A nanobody against arsenate reductase

The target was an arsenate reductase from Alcaligenaceae: MLEVFLKRHQGKIPRPTIYHNPVCGTSRKVLQILRDYGTDPIVVEYLRDTPSRHTLAGLLAQAGLTPREAIRSKEELYKVLGLDAPEITDEQLLDAMAENAILINRPFVSTQAGTRLCRPAEVVFEIL

The starting nanobody, numbered sequentially along its chain, was: QVQLVESGGGLVQPGGSLRLSCAASGFTLSDYIMGWFRQDPGKEREFVAALNSALGETAYADSVKGRFTISRDNAKNTLYLQMNNPKPEDTAVYYCARGRKAGTGAGVFSWDYWGQGTQVTVSS

The two are predicted to dock like this:
């Protein structure tokens, strides 16, 4: 039953996707964990190959995060855009992240088991 | 009609300097969040710097902090990017962009007007 099903689908398990920033220590650590696990991840350098607004909204929903929880508030651009103001809506934050990739916190990882923002890096073990 | 025209690009030696200008017309530059972006062929535009005159805030990409400075001259309605100590990896087409109105939290957070770009080439 389960064993036969798993063997039939063994070669069809999707590769994980990591939304990666190579200059971020956490992002590098998560990528190494994925590789050490033998998963052969798809690496998306999101600063240069930015997910669409639709893709980003999907990542947040799957990870159970609001835009406020997922936006990188440490970025200077966060202050320049005035995004800390209480009247800024979740839709406006999502727009800002989609239009300004530096605001996207990292790394997001999607596997067959789920999607997480892997901060700290060990969160990735929840979806392996 | 809103226009942004970049100038000042060219060939520069590593360790030298170059100042880019972005002349704005059809709006008052200081009323809007303004930014600089750059782009390599076949890649998407990368954020470089932004200025919110109403908040007195600036932002820089990590790759350019301490080397590049965004500023403006309100009398000339012109935005600047001072590029000190450029490196070969700074070679790109540089674009000036207008964001939303400064000083409010409301509005669309897209960059709605772009200049034509000016090429900067840092010799190696």
């Amino acid at each position: 039953m389960l064993e036969v099903f798993l063997k039939r689908h063994q070669g069809k398990i999707p590769r994980p996707t990591i939304y990666h920033n190579p200059v971020c220590g956490t992002s590098r650590k998560v990528l190494q964990i994925l590789r050490d696990y033998g998963t052969d991840p798809i690496v998306v350098e999101y600063l240069r190959d930015t997910p669409s607004r639709h893709t980003l909204a999907g990542l947040l929903a799957q990870a159970g995060l609001t835009p406020r929880e997922a936006i990188r508030s440490k970025e200077e651009l966060y202050k320049v855009l005035g995004l800390d103001a209480p009247e800024i809506t979740d839709e406006q934050l999502l727009d800002a992240m989609a239009e300004n990739a530096i605001l996207i916190n990292r790394p997001f990882v999607s596997t067959q088991a789920g999607t997480r923002l892997c901060r700290p890096a060990e969160v990735v073990f929840e979806i392996l | 009609q809103v226009q942004l025209v970049e100038s000042g690009g060219g060939l520069v030696q590593p360790g030298g300097s170059l100042r880019l200008s972005c002349a704005a017309s059809g709006f008052t530059l200081s009323d809007y969040i303004m930014g600089w972006f750059r782009q390599d062929p076949g890649k998407e535009r990368e954020f470089v710097a932004a200025l919110n005159s109403a908040l007195g805030e600036t932002a820089y990409a990590d790759s350019v902090k301490g080397r590049f400075t965004i500023s403006r001259d309100n009398a000339k309605n012109t935005l600047y990017l001072q590029m000190n100590n450029p490196k070969p990896e700074d070679t790109a087409v540089y674009y000036c962009a207008r964001g939303r109105k400064a000083g409010t939290g409301a509005g669309v957070f897209s960059w709605d007007y772009w200049g034509q770009g000016t090429q900067v080439t840092v010799s190696s």

The site centered on the target's helical residues L77, V80, L81, Q92 and A96, with loop residues such as L83 and N100 alongside. The nanobody covered it with its CDRs and part of its framework, which also reached the target's R48 and E76. Every structure and outcome here came from prediction, and no binding was measured.

1. The first mutant was S110Y, in CDR3, where the serine lay against the target's E99. The predicted effect on binding was negligible, and the starting design was kept. The tyrosine also rested on E99, suggesting room for a ring but little to gain from one.

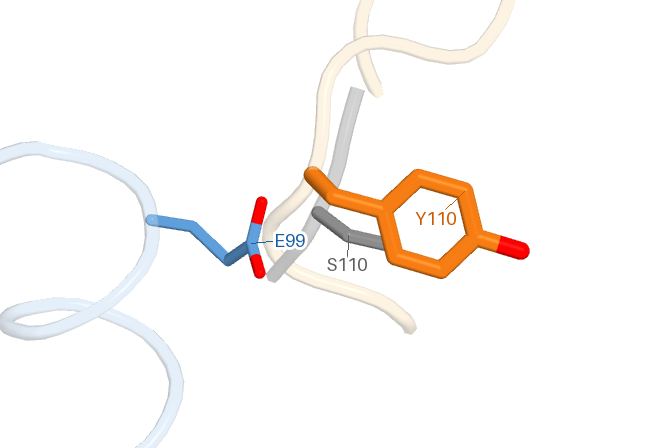
S110Y beside the target's E99, with the old side chain gray, the new one orange and target residues blue. Each close-up shows one of several predicted models, with close polar atoms joined by dashes; only those that persist from model to model count as bonds in the text.

2. F109L changed a CDR3 phenylalanine that nestled among the target's L83, I88, Q92 and A96, its backbone hydrogen-bonded to N100. With leucine there, predicted binding appeared greatly diminished. The mutant could not be placed reliably on the target. Leucine is hydrophobic too, but probably lacked the ring's reach and breadth.

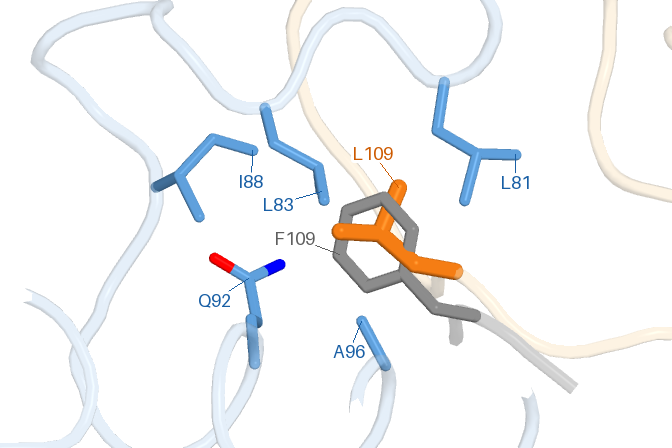
F109L with the target's L81, L83, I88, Q92 and A96.

3. A50H replaced a CDR2 alanine that just grazed the target's L77 and V80. This variant was predicted to associate far less readily than the starting design. No dependable binding arrangement emerged, perhaps because a bulky, polar ring did not fit so close to those hydrophobic side chains.

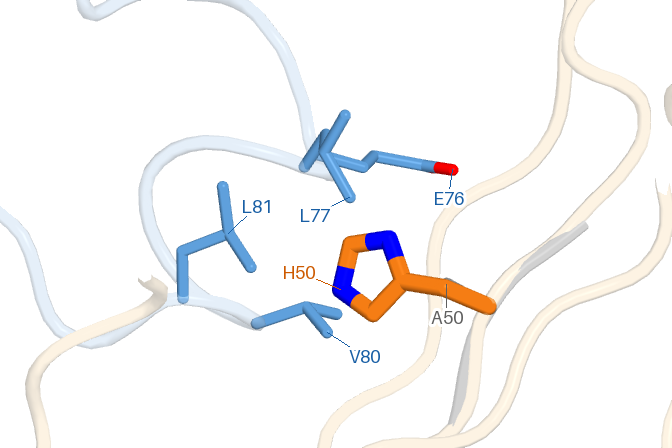
A50H laid onto the earlier design's pose, near the target's E76, L77, V80 and L81.

4. A54V/A102P changed alanines in CDR2 and CDR3, neither in steady contact with the target. With both swapped in, the nanobody became a much stronger predicted binder, and this pair was carried forward in the best design so far. Neither new residue made steady contact either. The binder's E57 shifted from the target's V80 to lie against K79, while its N52 lost a hydrogen bond to V80 and its F109 lost touch with I88. These shifts did not explain the gain. Valine and proline may have stiffened the loops, but their contributions could not be separated.

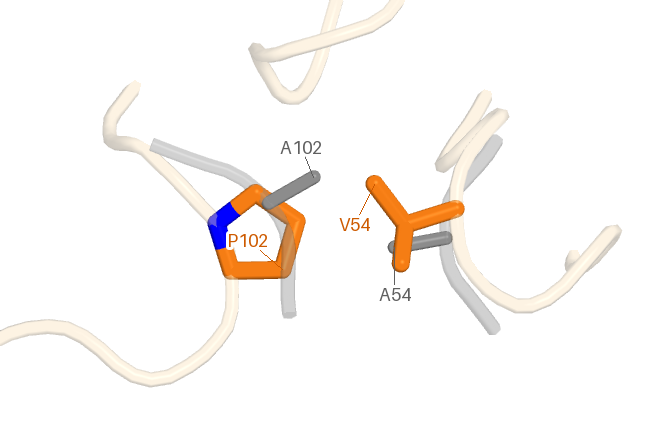
A54V/A102P, with the old binder laid onto the new pose and no target residue close enough to draw.

5. R100V/W111T replaced two CDR3 residues: the arginine hydrogen-bonded to the target's L81 backbone, and the tryptophan to its N100. Placed in the best design so far, the pair seemed highly unfavorable to predicted binding. The complex was too uncertain to read. Losing those bonds was a plausible cause, though either change could have been responsible.

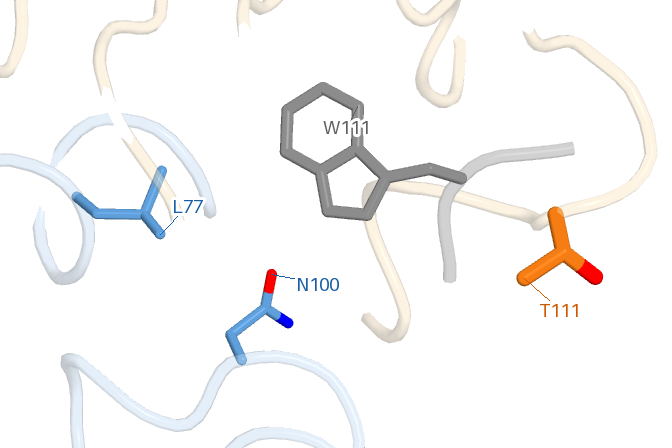
W111T laid onto the earlier design's pose, with the target's L77 and N100.

6. G103I/F109L combined a CDR3 glycine that had no steady contact with the phenylalanine lying against the target's L83, Q92 and A96. The computed effect was strongly unfavorable. I103 found no partner, L109 only skimmed the surface, and the binder's E57 and D62 lost salt bridges to the target's K79 and R106. Given mutant 2, the missing ring was probably enough to account for this.

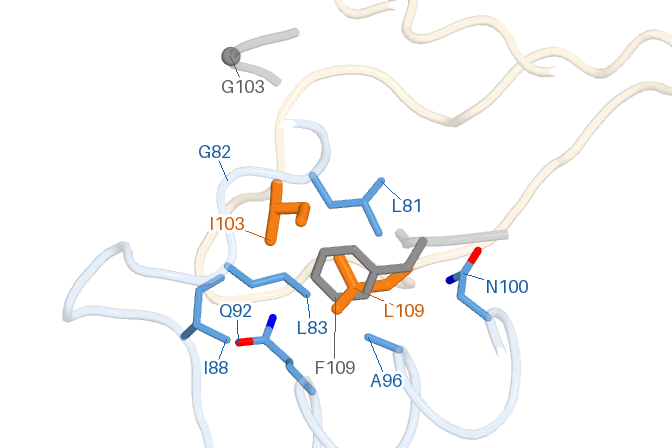
G103I/F109L with the target's L83, Q92, A96, N100 and their neighbors.

7. G56D put an aspartate at a CDR2 position with no steady target contact. In its presence, modelled binding appeared diminished. The aspartate stayed unpartnered. Elsewhere, a few contacts with the target's V80 and I88 returned, while the binder's D62 lost its salt bridge to R106. The cause was unclear; the loop may have needed glycine's backbone freedom, or disliked added charge near an acidic site.

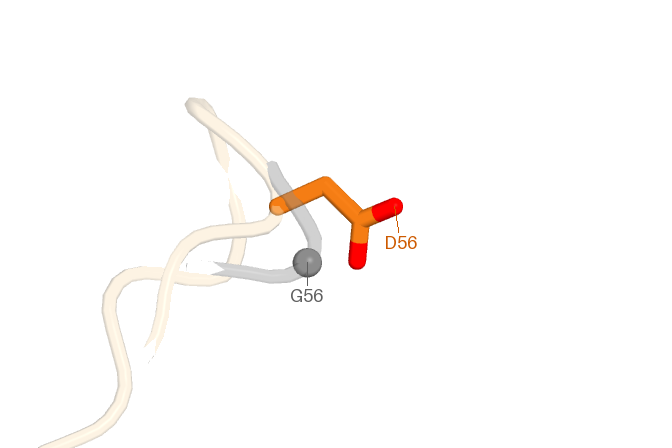
G56D, with no target residue close enough to draw.

8. E57W/F109Y replaced the CDR2 glutamate that formed a salt bridge with the target's K79, and added a hydroxyl to the ring beside its L83, Q92 and A96. The variant was expected to bind far less readily than the best design so far. Its position on the target was unresolved. The lost charge pair or a poorly accommodated hydroxyl could each have mattered, so tyrosine itself was not cleanly tested.

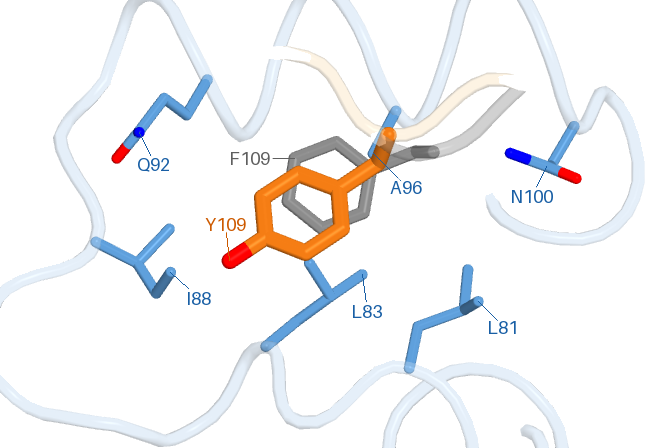
F109Y with the target's L81, L83, I88, Q92, A96 and N100.

9. T58L/R100Y changed a CDR2 threonine that brushed the target's E76 and V80, and the arginine bonded to its L81 backbone. These swaps left a weaker predicted binder. L58 remained marginal, while Y100 kept the hydrogen bond and also leaned on L81. The binder's N52 regained its bond to V80, but its E57 and D62 lost their salt bridges, which may have outweighed the gains. Neither change could be blamed individually.

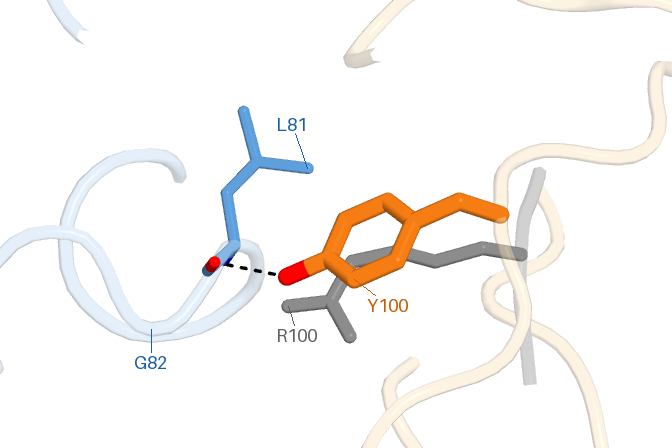
R100Y beside the target's L81 and G82.

10. G107S/F109L altered a CDR3 glycine lightly touching the target's Q92, along with the phenylalanine against L83, Q92 and A96. It seemed that this pair was very unfavorable to modelled binding. S107 made no steady contact, and L109 held on to Q92 alone, without the backbone bond to the target's N100. The leucine was again the likelier culprit.

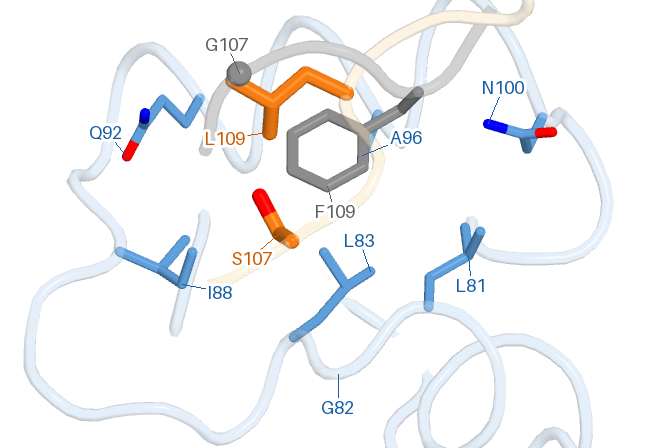
G107S/F109L with the target's L83, Q92, A96, N100 and their neighbors.

11. N52P/F109I changed a CDR2 asparagine, by then only grazing the target's V80, and the same phenylalanine. The prediction was sharply unfavorable. No trustworthy complex was obtained. Isoleucine presumably shared leucine's shortcomings, although proline could also have distorted CDR2.

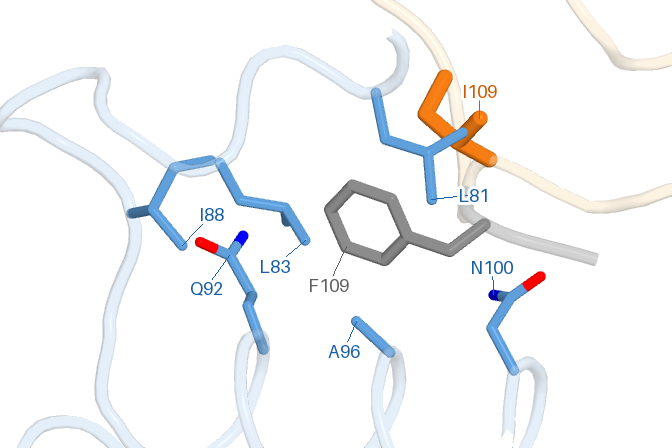
F109I laid onto the earlier design's pose, with the target's L81, L83, I88, Q92, A96 and N100.

12. A50T put a threonine in place of the alanine near the target's L77 and V80. With this change, computed binding appeared greatly reduced. As with histidine, the nanobody found no convincing position. Both replacements were larger and more polar than alanine, suggesting a tight, hydrophobic space.

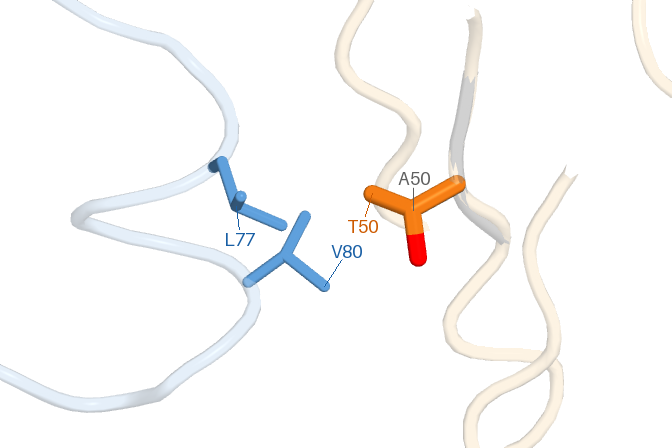
A50T laid onto the earlier design's pose, beside the target's L77 and V80.

13. I33V/N52S shortened a CDR1 isoleucine resting on the target's V80 and the CDR2 asparagine that grazed it. This variant was predicted to associate less readily than the best design so far. Both new residues made only glancing contact. The binder's V108 gained a backbone hydrogen bond to the target's L81, but its R100 lost the bond there. Thinner coverage of V80 may have contributed, though the changes were not tested separately.

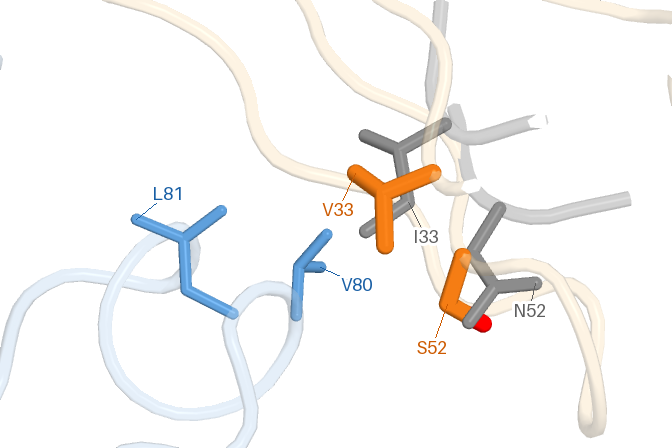
I33V/N52S with the target's V80 and L81.

14. F109L was tried alone again, now on the A54V/A102P background, where the ring met the target's L83, Q92 and A96. The swap gave a much weaker predicted binder. The leucine merely brushed the target's E99, and the binder's K65 lost its salt bridge to E76. The improved background evidently could not make up for the ring.

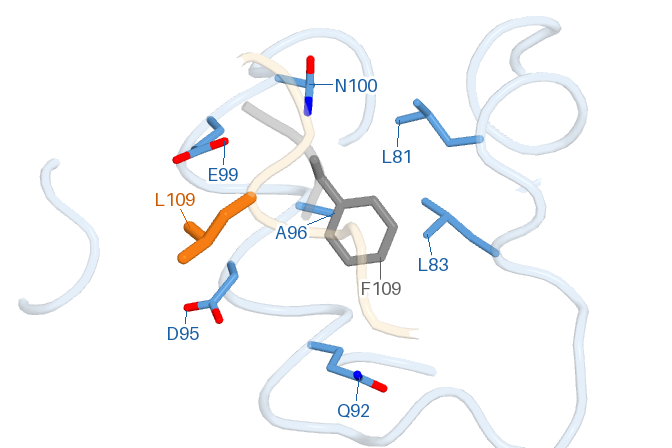
F109L with the target's L83, Q92, A96, E99, N100 and their neighbors.

15. G107R replaced the CDR3 glycine at the edge of the target's Q92. Placed in the best design so far, it seemed favorable to predicted binding, and it was carried forward. The arginine made no steady contact, so the contacts offered no explanation. Its positive charge may have suited the acidic surface nearby, or it may have restrained the loop.

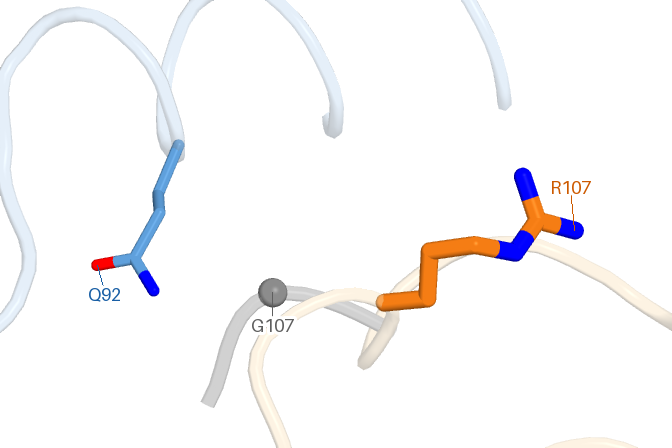
G107R near the target's Q92.

16. N52G removed the CDR2 side chain that lightly touched the target's V80. The computed effect was strongly unfavorable. Glycine still grazed V80 and some contacts formed elsewhere, but the binder's E57 no longer lay along the target's K79, and its R100 lost the bond to L81. Asparagine may have supported the loop's shape, which would also fit the losses in the proline and serine mutants.

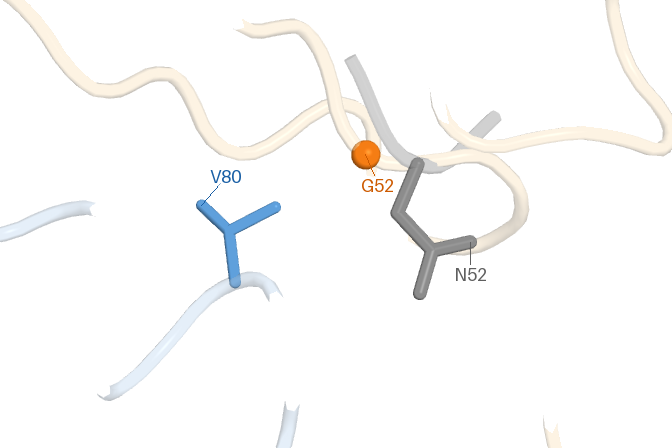
N52G beside the target's V80.

The best design overall was A54V/A102P/G107R, with a confidently modelled interface and much better predicted binding than the start: QVQLVESGGGLVQPGGSLRLSCAASGFTLSDYIMGWFRQDPGKEREFVAALNSVLGETAYADSVKGRFTISRDNAKNTLYLQMNNPKPEDTAVYYCARGRKPGTGARVFSWDYWGQGTQVTVSS

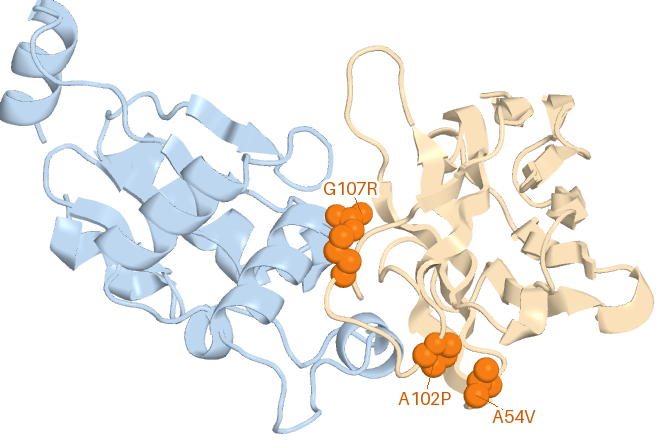
The whole final complex, with the target pale blue, the binder pale orange and the side chains that differ from the start as orange spheres.

For this target, the predictions favored a hydrophobic center with polar contacts around it. The clearest preference was for the binder's F109, whose ring lay against the target's L81, L83, Q92 and A96 while its backbone bonded to N100. The binder's I33, F47 and A59 covered the neighboring surface around the target's L77 and V80, where position 50 was best left as a small alanine.

Around this center, the favored design kept hydrogen bonds from its R100 and W111 to the target's L81 and N100. It also kept complementary charges, with its D40, K43, E57 and K65 facing the target's R48, D49, K79 and E76, respectively, although none of these was tested alone. Position 110 tolerated serine or tyrosine.

The predictions argued against aliphatic replacements for F109, larger polar residues at 50, glycine at 52 and aspartate at 56. They favored V54 with P102, and then R107, all loop residues without steady target contact. The computed gains thus came from leaving the contacting side chains in place and changing the loops around them.